# Design review: a nanobody against a thioredoxin-like protein

The target is a thioredoxin-like fold domain-containing protein from the Patescibacteria group.

Target sequence: MIFFLPYIYIIIGHMVTLQVVTVPGCVECRRFEEWWKVNSAQFPNVKFEEINALEQKGQELVFKYSIFSSPGLIINGDLFSTGGVNTEKLAAKLKEL

Starting nanobody sequence: EVQLVESGGGLVQPGGSLRLSCAASGRSVSDFSMAWYRQAPGKGRELVAGILIGGSTYYADSVKGRFTISRDNAKNTLYLQMNSLRPEDTAVYYCAAVDLGSLIDRGGSIRLNVYWGQGTLVTVSS

Here is the predicted structure of the unmutated complex.
Amino acid sequence: MIFFLPYIYIIIGHMVTLQVVTVPGCVECRRFEEWWKVNSAQFPNVKFEEINALEQKGQELVFKYSIFSSPGLIINGDLFSTGGVNTEKLAAKLKEL
Amino acid sequence: EVQLVESGGGLVQPGGSLRLSCAASGRSVSDFSMAWYRQAPGKGRELVAGILIGGSTYYADSVKGRFTISRDNAKNTLYLQMNSLRPEDTAVYYCAAVDLGSLIDRGGSIRLNVYWGQGTLVTVSS
């Protein structure tokens, strides 16, 4: 566990949260999740969380951010997009944070 | 198909109380997660309170302890009890219902089916 400490210091120093509100059967949600899996190493400072809209936390986010089209992306507590994901704009946004 | 009709808005003095009603027809309120939103003049619409299908409730920080959301399935009606009203609570209040059991595939995205009422005006003024 000692070798995790240097890794933790890097992550803690510039942390960004990315929450993705998904719905079962959502093709655009799966497409984004696959893109994130391939590309997340470029953004080591991003803490990623997937939230199902049908569960309690997801329903609260749907109402709070008016996420009526999946997926809904929330960056540092601010709504970024709903519906299909423009991964170029997302990558640019995460790079400037 | 569901129709939502709000009522109970009006003029009230600061510190007063009002109870808003949202009567549903066509389908049961128990089929939906429901919420109250409000929109003050010149501002965006904001969440006030929500009630999930399972009955869990949640509130905006600005109304916690003053407002109570509830649902009466027998009367097919959603309520918002508003106590200790303040001038900043002045807004048009909207009832919304989200049908999580009826999902619409639109180009690979899933659109939630959301129904809105027409709104009821609440004015808090001395």

Every structure described here, and every gain, loss or unchanged result, is computed rather than measured.

## The surface facing target Phe63

The first design makes A35Y in the binder's CDR1 and G107A in CDR3 (numbered sequentially, not by an antibody scheme). It ranks far worse than the starting sequence, which remains the template, the best design so far. Binder Ala35 rests against target Phe63, while binder Gly107 only grazes target Glu28. The variant cannot be placed reliably on the target, so its contacts are unknown. Tyrosine may be too large for the space beside Phe63, though losing a flexible glycine could also matter.

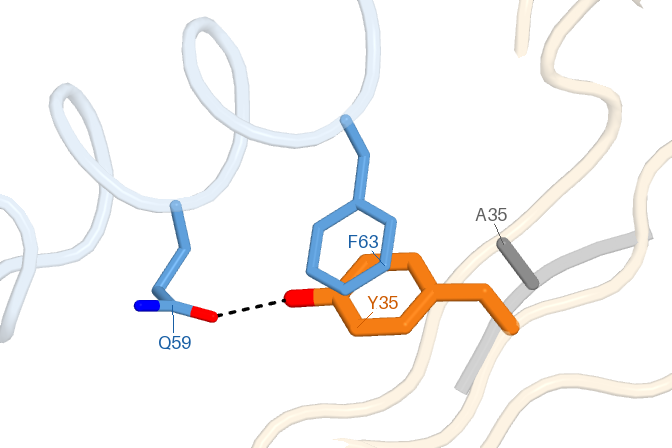
A35Y beside target Gln59 and Phe63, with the old side chain in gray, the new one in orange and target residues in blue. The close-ups each come from a single predicted structure, whose polar contacts are dashed; some don't hold up in repeat predictions, and the text doesn't count them.

With A35P, L52W, Y58G and G108R, computed binding falls steeply. Binder Pro35 still meets target Phe63, and the tryptophan at 52 lies against target Gln59, Glu60 and Phe63. Glycine at 58, however, gives up the tyrosine's contacts with Glu60 and Phe63, and arginine at 108 loses the backbone hydrogen bonds to target Val27 and Glu28. Losses in two separate regions probably outweigh anything the tryptophan adds.

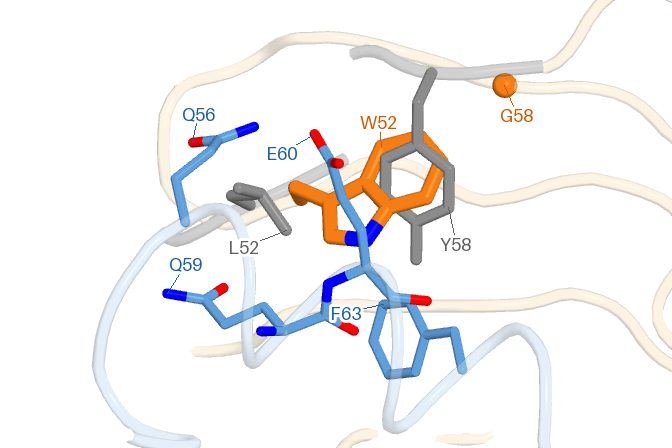
L52W and Y58G with target Gln56, Gln59, Glu60 and Phe63.

## CDR3 along the target's loops

The combination of Y58R, S109Q, I110T and L112V is predicted to bind more weakly. Binder Arg58 forms a salt bridge with target Glu60, but CDR3 sheds several interactions. Glutamine at 109 lacks the serine's hydrogen bonds to the backbone of target Ser70 and Gly84. The smaller, polar threonine at 110 loses target Val23 and Gly25, and valine at 112 falls short of target Val62. Binder Gly108 also loses its backbone bonds, which suggests that the loop's contacts depend on one another.

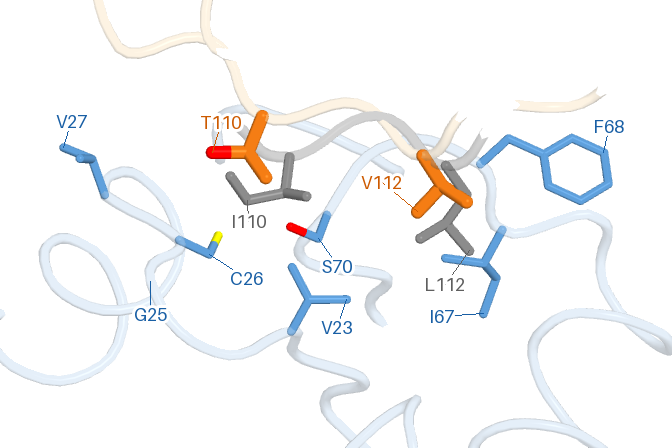
I110T and L112V near target Val23, Gly25, Cys26, Phe68 and Ser70.

A design carrying L103I, S109G, I110V and V114I ranks worse than the template. Isoleucine at 103 no longer holds target Val23, and glycine at 109 has no hydroxyl to offer the target backbone. Valine at 110 preserves the bonds to target Ser70 but loses target Gly25, while isoleucine at 114 keeps target Phe68. Several modest losses may add up, even though most of these substitutions are conservative.

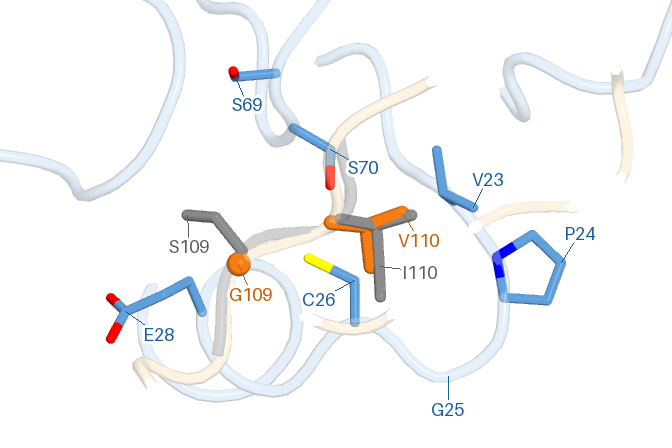
I110V and S109G with target Val23, Gly25, Cys26, Glu28 and Ser70.

## Around target Glu60, Phe63 and Ser69

Pairing Y58L in CDR2 with N113A in CDR3 is predicted to improve binding, and this design becomes the template. Binder Leu58 stays against target Glu60 without the tyrosine's contact to Phe63, a ring that binder Leu52 now reaches. Binder Leu112 loses its packing against target Phe68, and position 113 has no lasting contact before or after. These small shifts do not clearly explain the gain, and neither substitution can be credited alone.

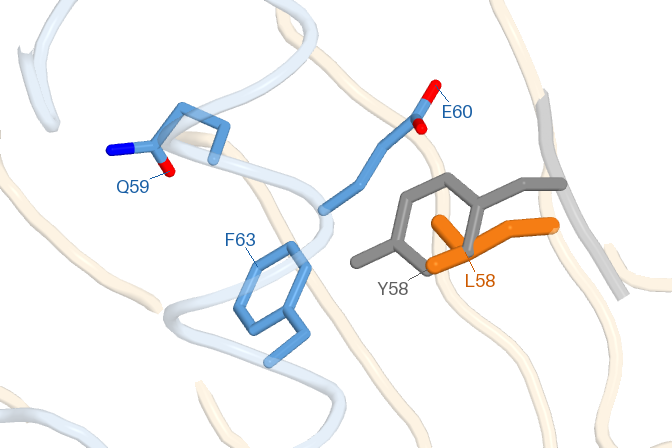
Y58L beside target Gln59, Glu60 and Phe63.

When S33D and R111Q are added, computed binding goes up, and both pass into the template. Aspartate at 33 sits against target Phe63 as serine does. Arginine at 111 only brushes target Phe68 and Ser69, whereas glutamine settles against Ser69. The shorter, neutral side chain may fit this loop better, although the gain could also come from the aspartate or from the more negative overall charge.

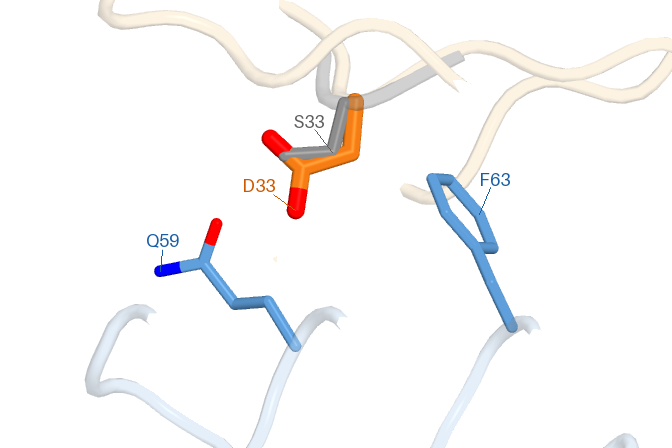
S33D with target Gln59 and Phe63.

## Binder positions 110 to 112 and the surrounding loops

Together, I110F and L112V are predicted to impair binding. Phenylalanine at 110 reproduces the isoleucine's contacts with target Val23, Gly25, Cys26 and Ser70, so its bulk brings no new partner. Valine at 112 keeps the backbone bond to target Phe68 and leans on that residue, but loses target Val62. Elsewhere, binder Leu100 leaves target Leu54, and binder Val98 replaces Trp116 against Phe68. The shorter reach at 112 is one plausible cause.

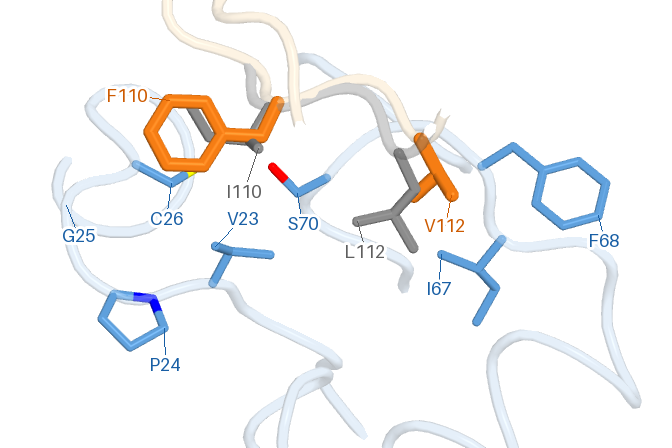
I110F and L112V among target Val23, Gly25, Cys26, Phe68 and Ser70.

The next design combines V29I, D33S, D105E and Q111Y, and it ranks worse. The restored serine at 33 hydrogen-bonds to target Gln59 and still touches Phe63, while tyrosine at 111 meets target Ser69 as glutamine does. Binder positions 29 and 105 make no sustained contact in either form. The contacts do not account for the decline, but they show that an extra hydrogen bond need not bring a better prediction.

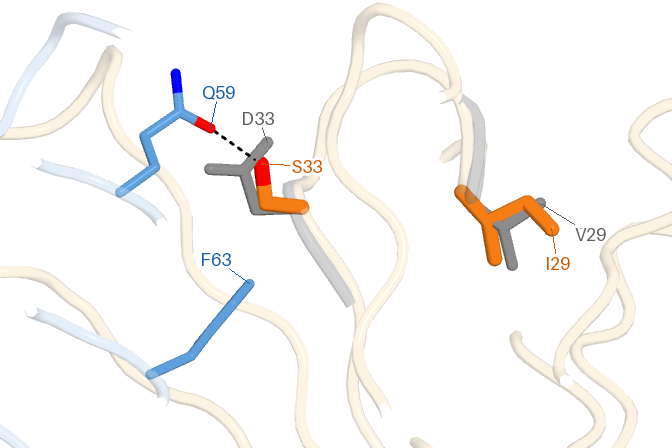
D33S and V29I, shown with target Gln59 and Phe63.

Introducing Q111R with L112P lowers computed binding. Arginine at 111 maintains contact with target Ser69. Proline at 112 lies against target Phe68 but loses both the backbone hydrogen bond to it and the contact with target Val62. Proline has no amide hydrogen to donate and restricts the backbone, so it probably disturbs the pairing of the two chains. Binder Leu103 and Ile110 also lose target Val23 and Gly25, respectively.

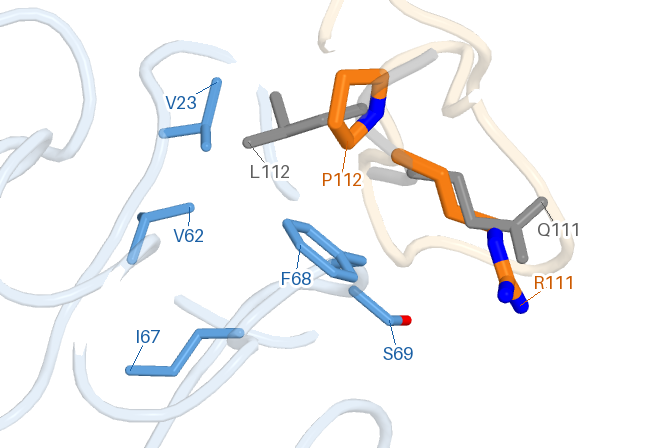
L112P and Q111R near target Val62, Ile67, Phe68 and Ser69.

A design with I51Y, L103V, I110Y and Q111Y is predicted to bind far more weakly. Tyrosine at 110 retains the existing contacts and adds a hydrogen bond to the backbone of target Gly25. Valine at 103 keeps target Val23 but not Leu54, and positions 51 and 111 keep their partners. So little is lost that the size of the drop is unexplained. Three new aromatic rings may strain the binder's own structure, including at 51, which scarcely meets the target.

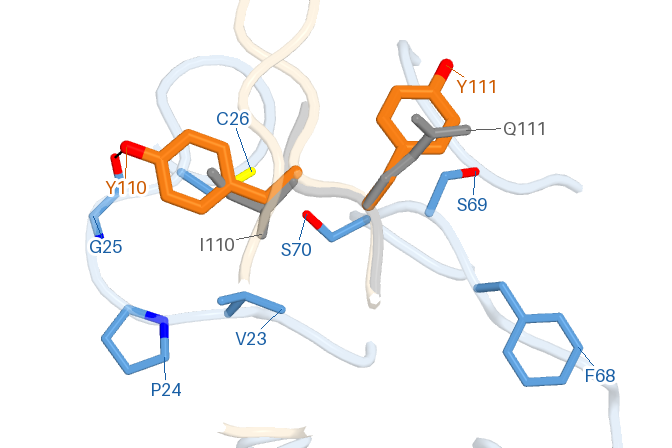
I110Y and Q111Y with target Val23, Gly25, Cys26, Ser69 and Ser70.

## The edge of CDR1

The substitutions S28T and F32L are predicted to be harmless: the design ranks about level with the template and is not carried forward. Neither binder position engages the target steadily, with the old side chain or the new. Binder Val98 picks up target Phe68 without evident benefit. This part of CDR1 seems to tolerate modest changes.

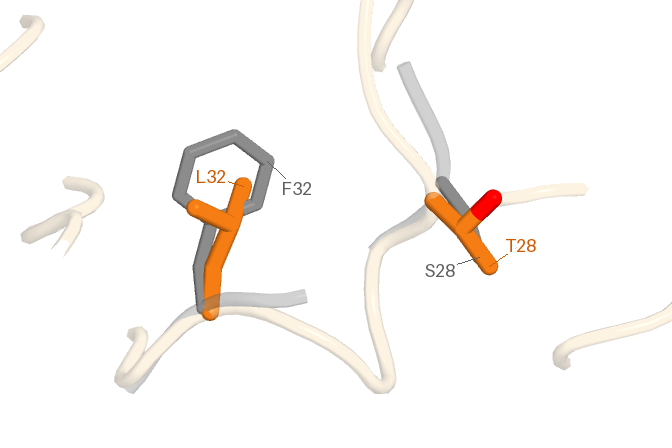
S28T and F32L, with no target residue near enough to be drawn.

## CDR2 and CDR3 across the target's helix and loops

With L52T, L58W, L100W and S109L, the design ranks far worse. Binder Leu52 spans target Gln56, Gln59 and Phe63, and threonine holds none of them. Leucine at 109 touches target Glu28 and Gly83 but cannot replace the serine's hydrogen bonds. Tryptophan at 58 keeps Phe63 and loses target Glu60, while tryptophan at 100 adds target Ala53 and Val62. Binder Leu112 loses Val62, perhaps displaced by that ring. The added hydrophobic bulk apparently fails to offset the lost contacts.

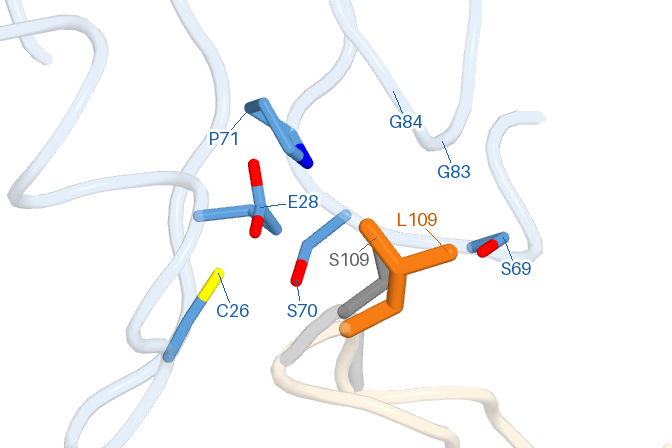
S109L among target Glu28, Ser69, Ser70, Gly83 and Gly84.

The CDR3 pair G108Q and S109D is predicted to be harmful. Glutamine at 108 keeps the backbone bond to target Glu28 but not the one to Val27. Aspartate at 109 bonds to target Ser69 in place of the backbone of Ser70 and Gly84. Glycine may permit a turn that other residues adopt less easily, and a charged aspartate cannot donate a hydrogen bond as serine can.

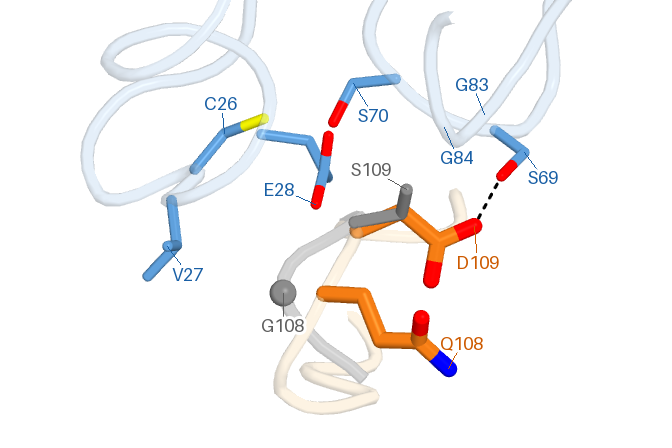
S109D and G108Q with target Val27, Glu28, Ser69, Ser70 and Gly84.

Combining Q111Y with L112F sends computed binding down. Tyrosine at 111 stays on target Ser69. Phenylalanine at 112 keeps target Val62 and the backbone bond to Phe68, and adds packing with target Val23, Ala53 and Phe68. Meanwhile binder Leu103 loses Val23 and binder Ile110 loses target Gly25, so the ring may gain its contacts at its neighbours' expense. The tyrosine could also contribute, since every design containing it ranks below its template.

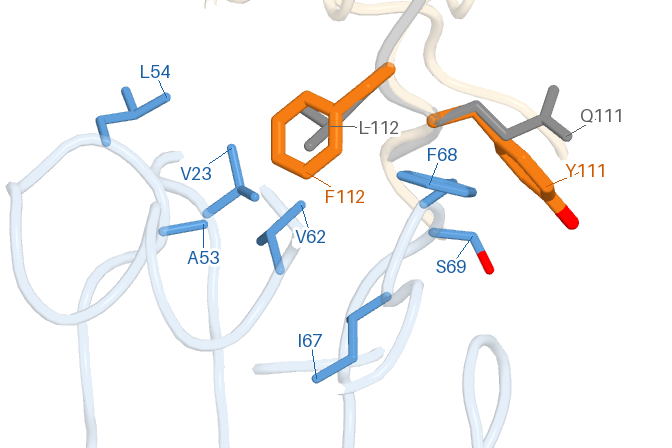
L112F and Q111Y near target Val23, Ala53, Val62, Phe68 and Ser69.

In CDR2, L52G and S56T are predicted to impair binding severely. Glycine at 52 removes the side chain that covers target Gln56, Gln59 and Phe63, and binder Val98 also parts from Phe63. Binder position 56 only skims target Gln56, whether serine or threonine. The missing leucine is the likelier cause, consistent with the large drops in the other designs that replace it.

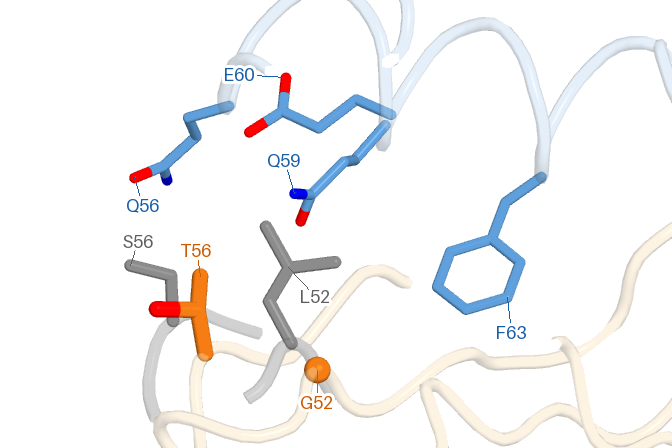
L52G and S56T with target Gln56, Gln59, Glu60 and Phe63.

## The outer parts of CDR1 and CDR3

A design carrying F32L, S102K, I104T and D105E is predicted to bind more tightly and becomes the template. None of the replaced residues has a stable target contact, and among the new ones only Glu105 lightly touches target Val27. Elsewhere, binder Gln111 gains a hydrogen bond to target Ser69 and binder Val98 reaches target Phe68, while binder Leu58 and Leu103 lose target Phe63 and Val23, respectively. The benefit may be indirect, through the shape of CDR3, and cannot be assigned to one substitution.

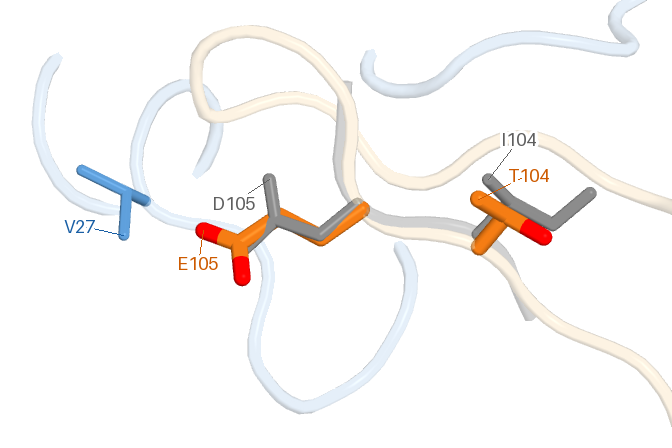
D105E and I104T, shown with target Val27.

## The whole interface

This last template is the best design overall and ranks far better than the start. It carries F32L, S33D, Y58L, S102K, I104T, D105E, R111Q and N113A, and its interface is modelled with confidence.

Final nanobody sequence: EVQLVESGGGLVQPGGSLRLSCAASGRSVSDLDMAWYRQAPGKGRELVAGILIGGSTLYADSVKGRFTISRDNAKNTLYLQMNSLRPEDTAVYYCAAVDLGKLTERGGSIQLAVYWGQGTLVTVSS

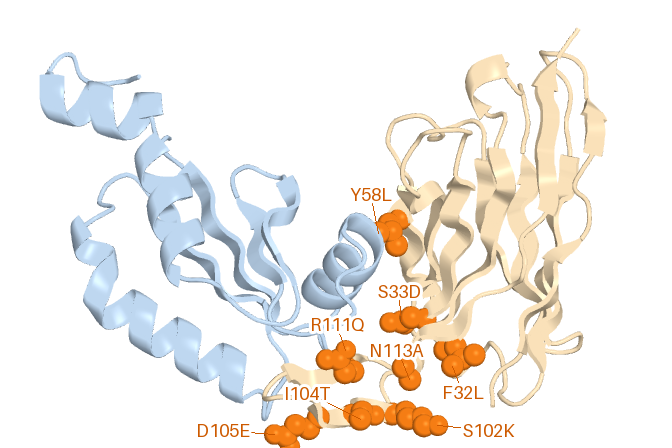
The final complex, with the target in pale blue, the binder in pale orange and side chains that differ from the start as orange spheres.

The predictions favor a binder that surrounds two target rings. Target Phe63 is held by binder Asp33, Ala35, Tyr37, Leu47, Leu52 and Val98, with a small residue apparently preferred at 35 and leucine at 52. Target Phe68 is covered by binder Val98, Leu112, Val114 and Trp116, all hydrophobic.

They also favor a CDR3 that hydrogen-bonds through its backbone to target Val27, Glu28, Phe68 and Ser70. The preferred pattern is glycine at 108, a small hydroxyl at 109, isoleucine at 110, glutamine at 111 and a leucine at 112 that reaches target Val62.

Designs rank worse when they enlarge 35 or 108, replace Leu52 or Ser109, put aromatic rings at 110 to 112, shorten 110 or 112, or place proline at 112. Because substitutions always come in groups, these preferences are inferences. The predicted gains all come from keeping this core intact while adjusting the positions around it.